Designing a minibinder against ribosomal protein bS6

An exposed β-sheet poses a mixed chemical problem: a binder has to cover nonpolar side chains while accommodating the charged groups beside them, which are costly to strip of water. On small ribosomal subunit protein bS6 from the Patescibacteria group, the site combined aliphatic and aromatic residues with glutamate, lysine and arginine, and extended onto neighbouring loops and a helix.

Target sequence: MAKHGFYAKIKVTFMQYELVLVVKVGSDIAKASEAVKDLLEKTGYSIAVNEDWGKKKLAYPLKKQTEGHYLYFTIAGTVNPNLLHTKFKQDESILRMLVVRKEEEQNNNQIVK

The starting design was a helical minibinder of 80 residues: NRRRRIRLRILIIMANFLESNDDEKMLRKFNRMSPKARKSFKRAVKRQVVKQLADEGVSEEEALSLFEEMFDAMVEAFEQ

In silico complex, binder last:
Amino acid sequence: MAKHGFYAKIKVTFMQYELVLVVKVGSDIAKASEAVKDLLEKTGYSIAVNEDWGKKKLAYPLKKQTEGHYLYFTIAGTVNPNLLHTKFKQDESILRMLVVRKEEEQNNNQIVK
Amino acid sequence: NRRRRIRLRILIIMANFLESNDDEKMLRKFNRMSPKARKSFKRAVKRQVVKQLADEGVSEEEALSLFEEMFDAMVEAFEQ
Repeated sequence: MAKHGFYAKIKVTFMQYELVLVVKVGSDIAKASEAVKDLLEKTGYSIAVNEDWGKKKLAYPLKKQTEGHYLYFTIAGTVNPNLLHTKFKQDESILRMLVVRKEEEQNNNQIVK
Repeated sequence: NRRRRIRLRILIIMANFLESNDDEKMLRKFNRMSPKARKSFKRAVKRQVVKQLADEGVSEEEALSLFEEMFDAMVEAFEQ
């Protein structure tokens, strides 16, 4: 159906994102991580990478916390991750969420078989 | 992979620097901000990234190139 003139009408595209979550120190990190994974999968994301980056000092206090526990995910899907901000704000143990769209980094290497 | 390590450091710096609600609102509306406001906000984030990466031995040129790419990608994630 779509030609050059209609390509812009196709809004559903598979996208990759990097997600950083800052979790309140003293929280059950394993439980928080599992809750995040469950939410991501229910929303329609697949999870390619999950890393625990440990505690780090915050540049500014958040909710009177001076440290946070950093979790990292690489996720993929067709849903705009802005929708996750509302859901994660309901969890008081999550201090911050940062999302960065992951673009293709190695176009030559990915094309070569 | 050096490039991946630097990118991850930038993610940490940006996540550490950005305040939660106010910066999120600014990122969602970044493309609608005045050119002066956009430049000021981006410059503040850039300064932290360049400074911290310089302390880790990353050249200013390399830090700026990756920052530009990643900042744009961050704004794109907050589109709409």

All structures and binding outcomes described here were predicted by computation, and none came from an experiment. Each design was compared with the baseline, meaning the best design up to that point.

1. With L11R+A77F, the modelled interface deteriorated sharply. Binder Leu11, in helix 1, had rested against target Glu18, Val20, Tyr72 and Val100, while Ala77, in helix 4, had touched target Val99 and made a backbone hydrogen bond to Asn82. The variant could not be placed reliably. Either a charge in a largely nonpolar patch or a ring in place of a methyl group could have been responsible.

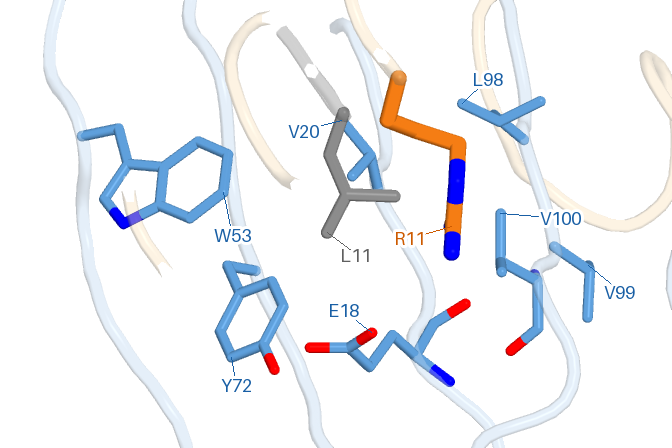
L11R overlaid on the earlier pose near target Val20, Tyr72 and Val100, with the old side chain gray, the new one orange and target residues blue. In every panel, a dashed line is a polar contact in that particular model; a bond that most other predictions lack is treated as absent in the text.

2. E24R+E79K left predicted binding about the same, and the baseline stood. Binder Glu24, in helix 2, lost its salt bridge to target Lys89, and loop position 79 had no lasting contact before or after. The binder also docked differently, so the value of the bridge itself remained unclear.

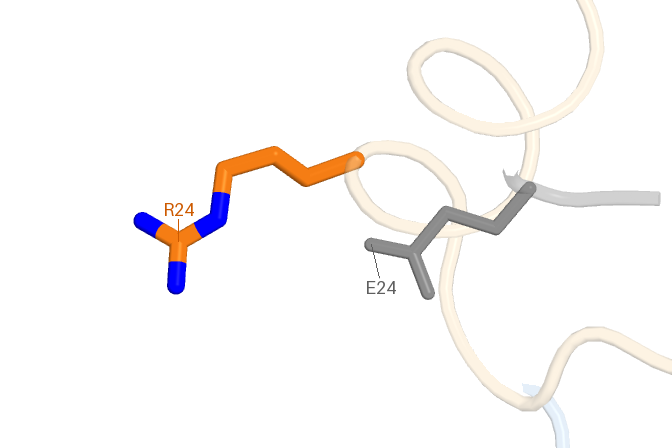
E24R, with the old binder overlaid on the variant's pose.

3. A15H was predicted to bind far more weakly. Binder Ala15, in helix 1, had sat against target Val20 and Leu98, with a backbone hydrogen bond to Arg96. No dependable pose emerged with histidine, whose rigid, polar ring probably suited this nonpolar spot poorly.

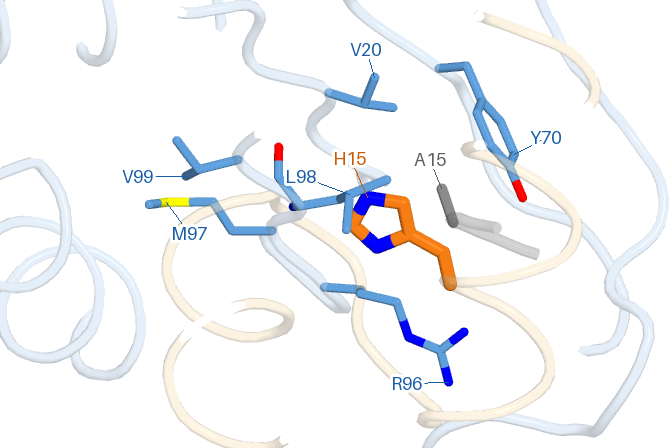
A15H overlaid on the earlier pose, near target Val20, Arg96 and Leu98.

4. S20N made no appreciable difference to the modelled interface and was not kept. Serine in this binder loop only grazed target Arg96, and asparagine grazed both Tyr60 and Arg96. Exchanging small polar groups at so light a contact apparently mattered little.

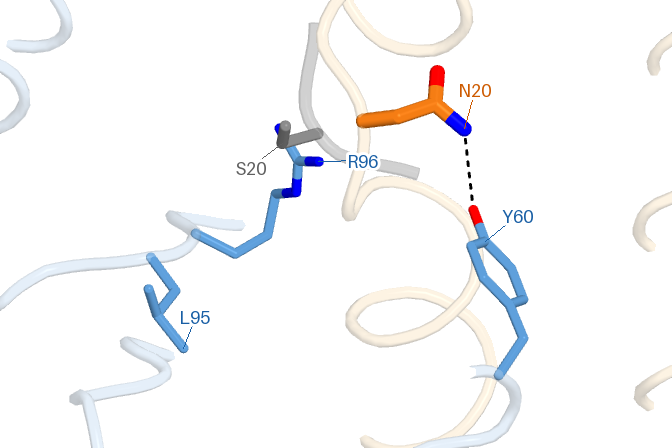
S20N beside target Tyr60, Leu95 and Arg96.

5. Predicted binding weakened with L11E+L18E. Both binder leucines lay in helix 1: Leu11 had covered the patch around target Val20, and Leu18 had met target Leu98 and made a backbone hydrogen bond to Arg96. The variant's placement was uncertain. Burying carboxylates, one of them near target Glu18, was a plausible cost, though the two substitutions were not separated.

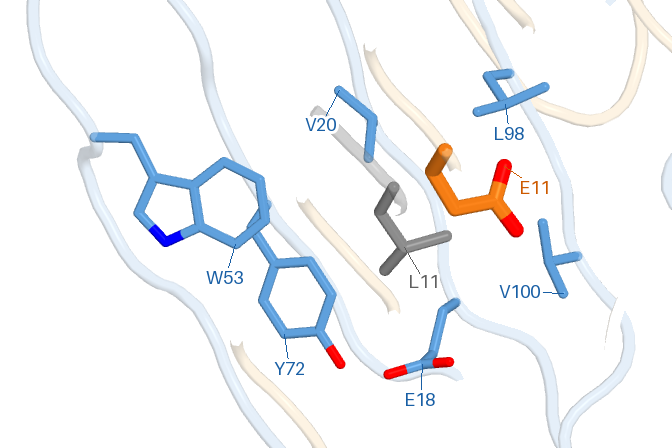
L11E overlaid on the earlier pose, near target Glu18, Val20 and Tyr72.

6. A15E+E76K caused a large deterioration in the modelled interface. No reliable pose remained. In the old arrangement, binder Glu15 would have pressed a charge against target Val20 and Leu98, while Lys76, in helix 4, would have replaced a salt bridge to target Arg101 with like charges. Either could have done the damage.

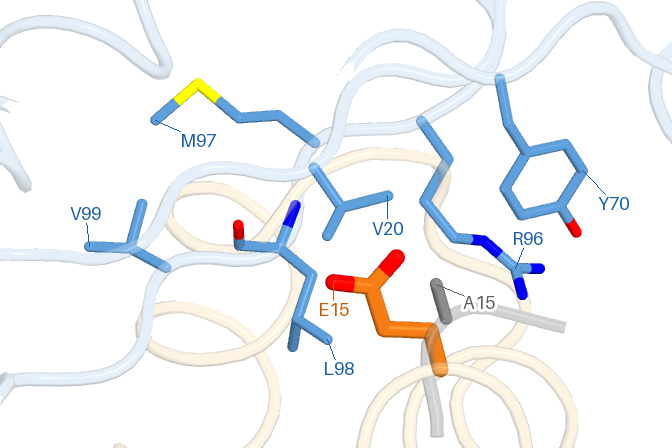
A15E overlaid on the earlier pose, near target Val20, Arg96 and Leu98.

7. F78Y was predicted to bind far more tightly and became the baseline. Binder Phe78, in helix 4, had only brushed target Asn82. Tyrosine settled against target Asn82, His85, Leu98 and Val99, and hydrogen-bonded to His85 and the Val99 backbone. Its hydroxyl can both donate and accept a hydrogen bond, which probably anchored the ring between the target's helix and strand. Binder Arg28 also gained a hydrogen bond to the backbone of target Asn82.

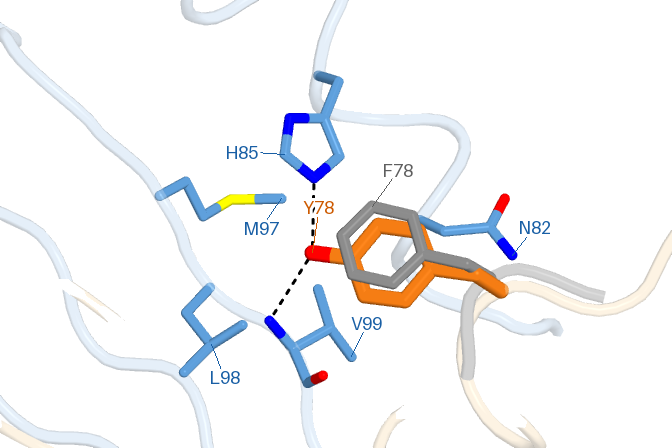
F78Y among target Asn82, His85, Leu98 and Val99.

8. With A15G, the modelled interface deteriorated greatly. The binder shifted, and Gly15 only skimmed target Arg96, without alanine's packing against Val20 and Leu98. Glycine removes the methyl group and also favors helices less, and both effects may have contributed.

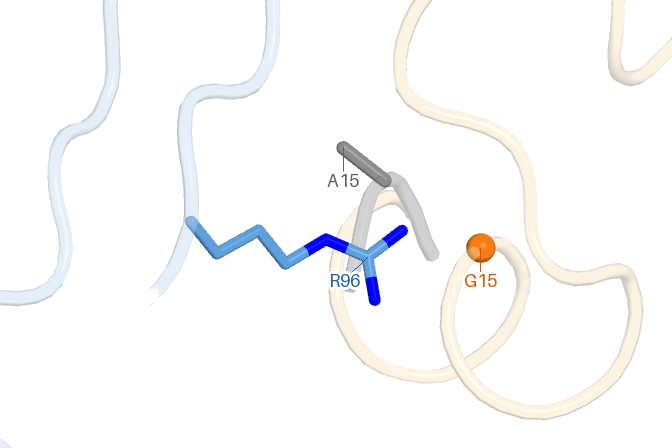
A15G near target Arg96, with the old binder overlaid on the variant's pose.

9. Y78M+E79A gave much weaker predicted binding. Neither new residue kept a stable contact, and binder Asn16, Arg28 and Ala73 lost their hydrogen bonds to target Arg96, Asn82 and Arg101, respectively. Binder Glu79 had only lightly touched target Asn80 and Asn82, so removal of the tyrosine's ring and hydroxyl was the likelier cause, although it was not tested alone.

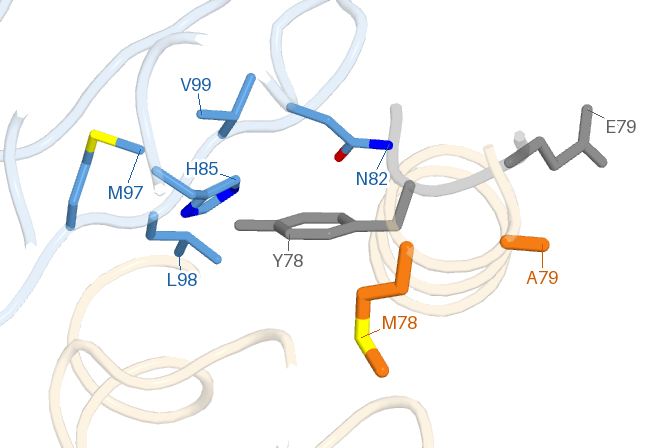
Y78M+E79A near target Asn82, His85 and Val99.

10. The modelled interface deteriorated severely with L18Q. In this baseline, binder Leu18 made a backbone hydrogen bond to target Arg96, whereas glutamine held no contact and the pose changed. Glutamine offers the same backbone, so the contacts alone did not explain the loss.

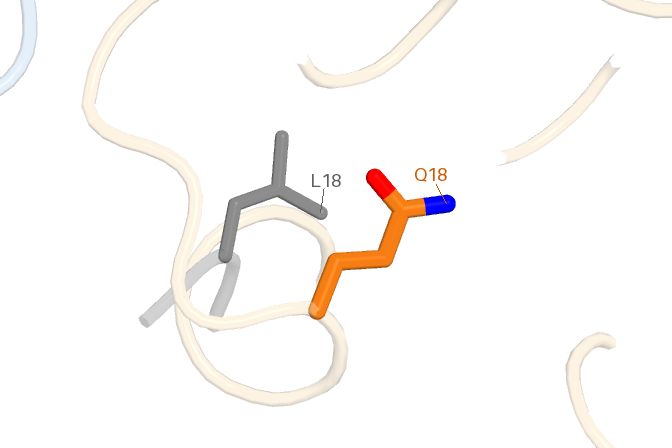
L18Q, with the old binder overlaid on the variant's pose.

11. A15M improved the modelled interface and joined F78Y in the baseline. Binder Met15 kept alanine's contacts with target Val20 and Leu98 and its backbone hydrogen bond to Arg96, and now lay against Arg96 as well. A flexible, nonpolar chain presumably fitted where histidine and glutamate were too polar and glycine offered nothing to pack. Binder Ser20 gained a backbone hydrogen bond to target Tyr60, and binder Asp22 and Asp23 formed salt bridges to target Lys89 and Arg96. In exchange, binder Met14 left target Leu98, and the hydrogen bonds from binder Asn16 to target Arg96 and binder Arg28 to target Asn82 disappeared.

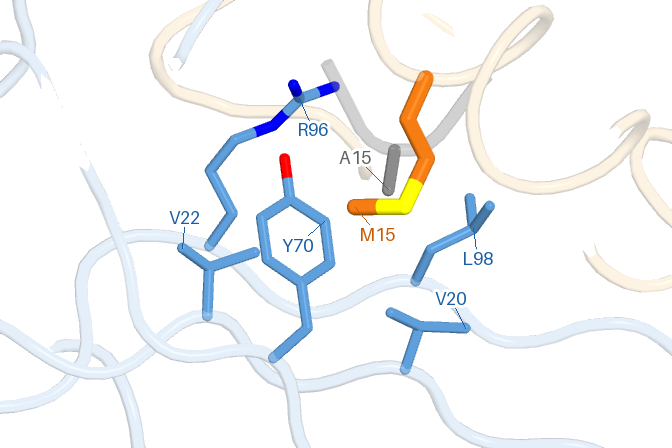
A15M among target Val20, Val22, Arg96 and Leu98.

12. R28Q was predicted to bind more weakly. By now binder Arg28, in helix 2, made only glancing contact with target Asn82, and glutamine made none that persisted. So small a change in contacts did not clearly account for the result.

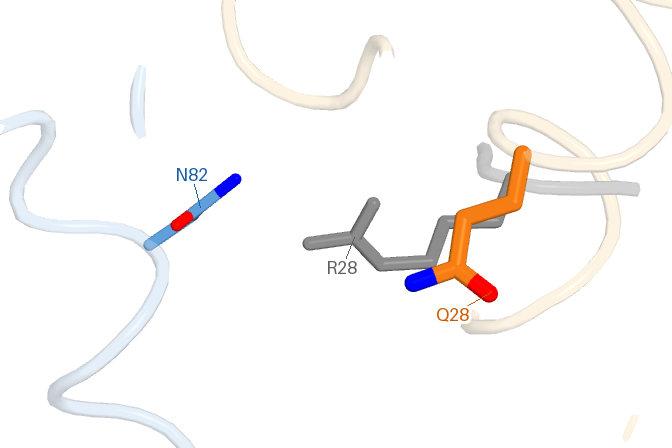
R28Q beside target Asn82.

13. With R7L, predicted binding fell steeply. Binder Arg7, in helix 1, had formed a salt bridge with target Glu18. Leucine found no partner, and the binder adopted another pose, suggesting that the charge pair had helped position the helix on the sheet.

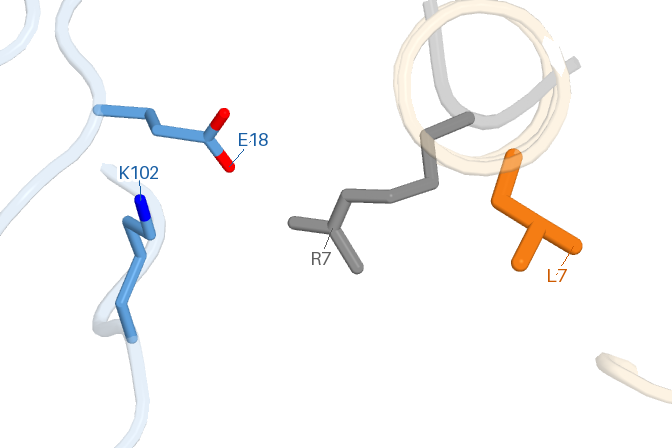
R7L near target Glu18 and Lys102.

14. E24Y+A73G left the modelled interface about as good as before and was not carried forward. Binder Tyr24 kept contact with target His85 and reached Asn82, but gave up the salt bridge to Lys89. Binder Gly73, in helix 4, lost alanine's packing against target Arg101 while preserving the hydrogen bond between their backbones. Binder Tyr78 gained contact with target Leu98, and binder Met74 lost contact with target Val100. These gains and losses may have cancelled.

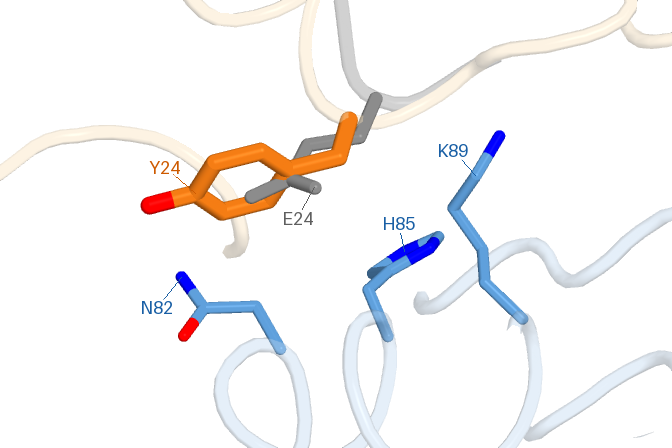
E24Y near target Asn82, His85 and Lys89.

15. R7H+Y78N was predicted to bind much more weakly. The pose changed, and neither new residue stayed in contact. Histidine, shorter than arginine and mostly neutral, did not reproduce the salt bridge to target Glu18, and asparagine made neither of tyrosine's hydrogen bonds to target His85 and Val99. Both losses probably mattered, in unknown proportions.

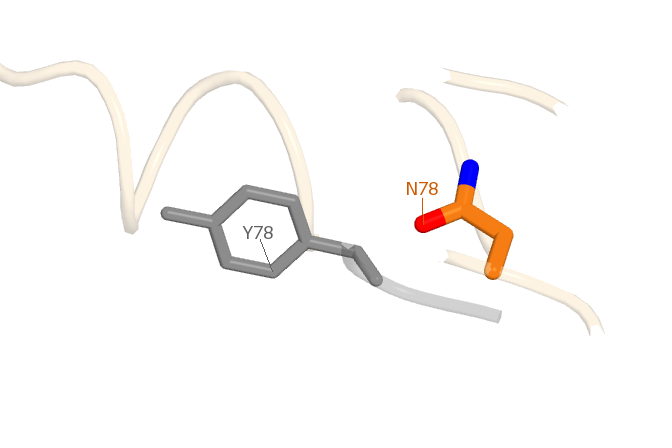
Y78N, with the old binder overlaid on the variant's pose.

16. With L8R+A73G, the modelled interface improved, and both substitutions were kept. Binder Leu8, in helix 1, had contacted target Trp53 and Tyr72, whereas arginine retained only Trp53. Binder Gly73 again kept just the backbone hydrogen bond with target Arg101, and binder Leu11 gained packing against target Val20 and Trp53. Arginine often pairs favorably with aromatic rings, and helix 1 may have seated better. Since A73G had brought no net gain alongside E24Y, L8R was a plausible contributor, but neither was tested alone.

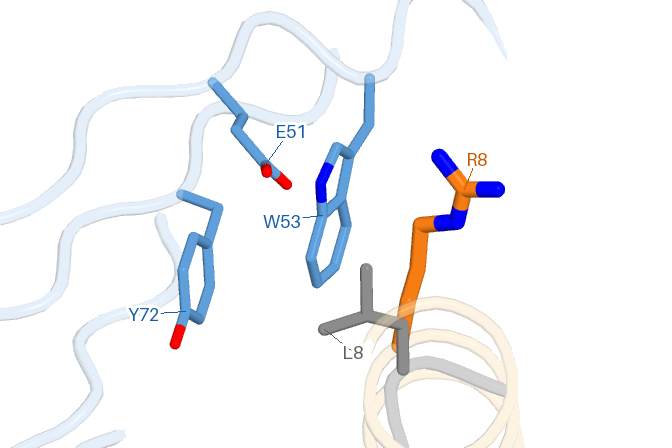
L8R near target Glu51, Trp53 and Tyr72.

The best design overall carried L8R+A15M+A73G+F78Y. Its interface was modelled with confidence, and it was predicted to bind far more tightly than the starting design.

Final sequence: NRRRRIRRRILIIMMNFLESNDDEKMLRKFNRMSPKARKSFKRAVKRQVVKQLADEGVSEEEALSLFEEMFDGMVEAYEQ

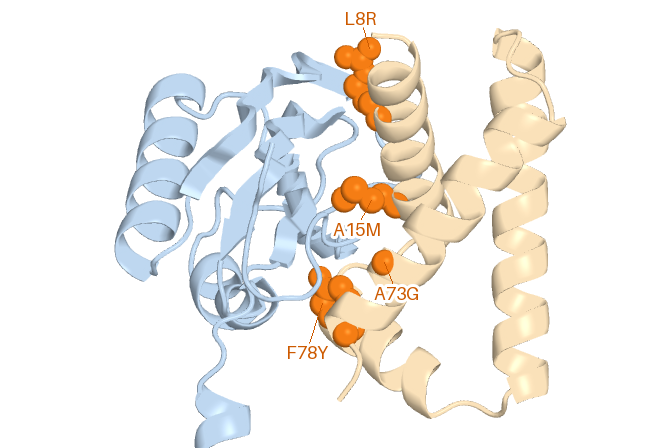
The final complex, with the target pale blue, the binder pale orange and the side chains that differ from the start as orange spheres.

The predictions favored a binder that covered the target's sheet with nonpolar side chains: Leu11, Ile12 and Met15 from helix 1, and Met74 and Ala77 from helix 4. At binder position 15, methionine was preferred to alanine, while histidine and glycine were strongly disfavored. Position 78 did best with tyrosine, whose ring packed beside target His85 and Val99 and whose hydroxyl could bond to both.

Around this core, the models favored complementary charges, most clearly binder Arg7 opposite target Glu18. Binder Arg4 paired with target Glu51, and the binder's acidic positions 22 to 24 faced target Lys89 and Arg96, although Glu24 appeared replaceable. Binder Arg8 and Gly73 were favored together, and Leu18 and Arg28 were worth retaining despite their sparse contacts. The predictions argued against removing Arg7 or Tyr78 and, with less certainty because those substitutions came in pairs, against placing charges at binder positions 11 and 15.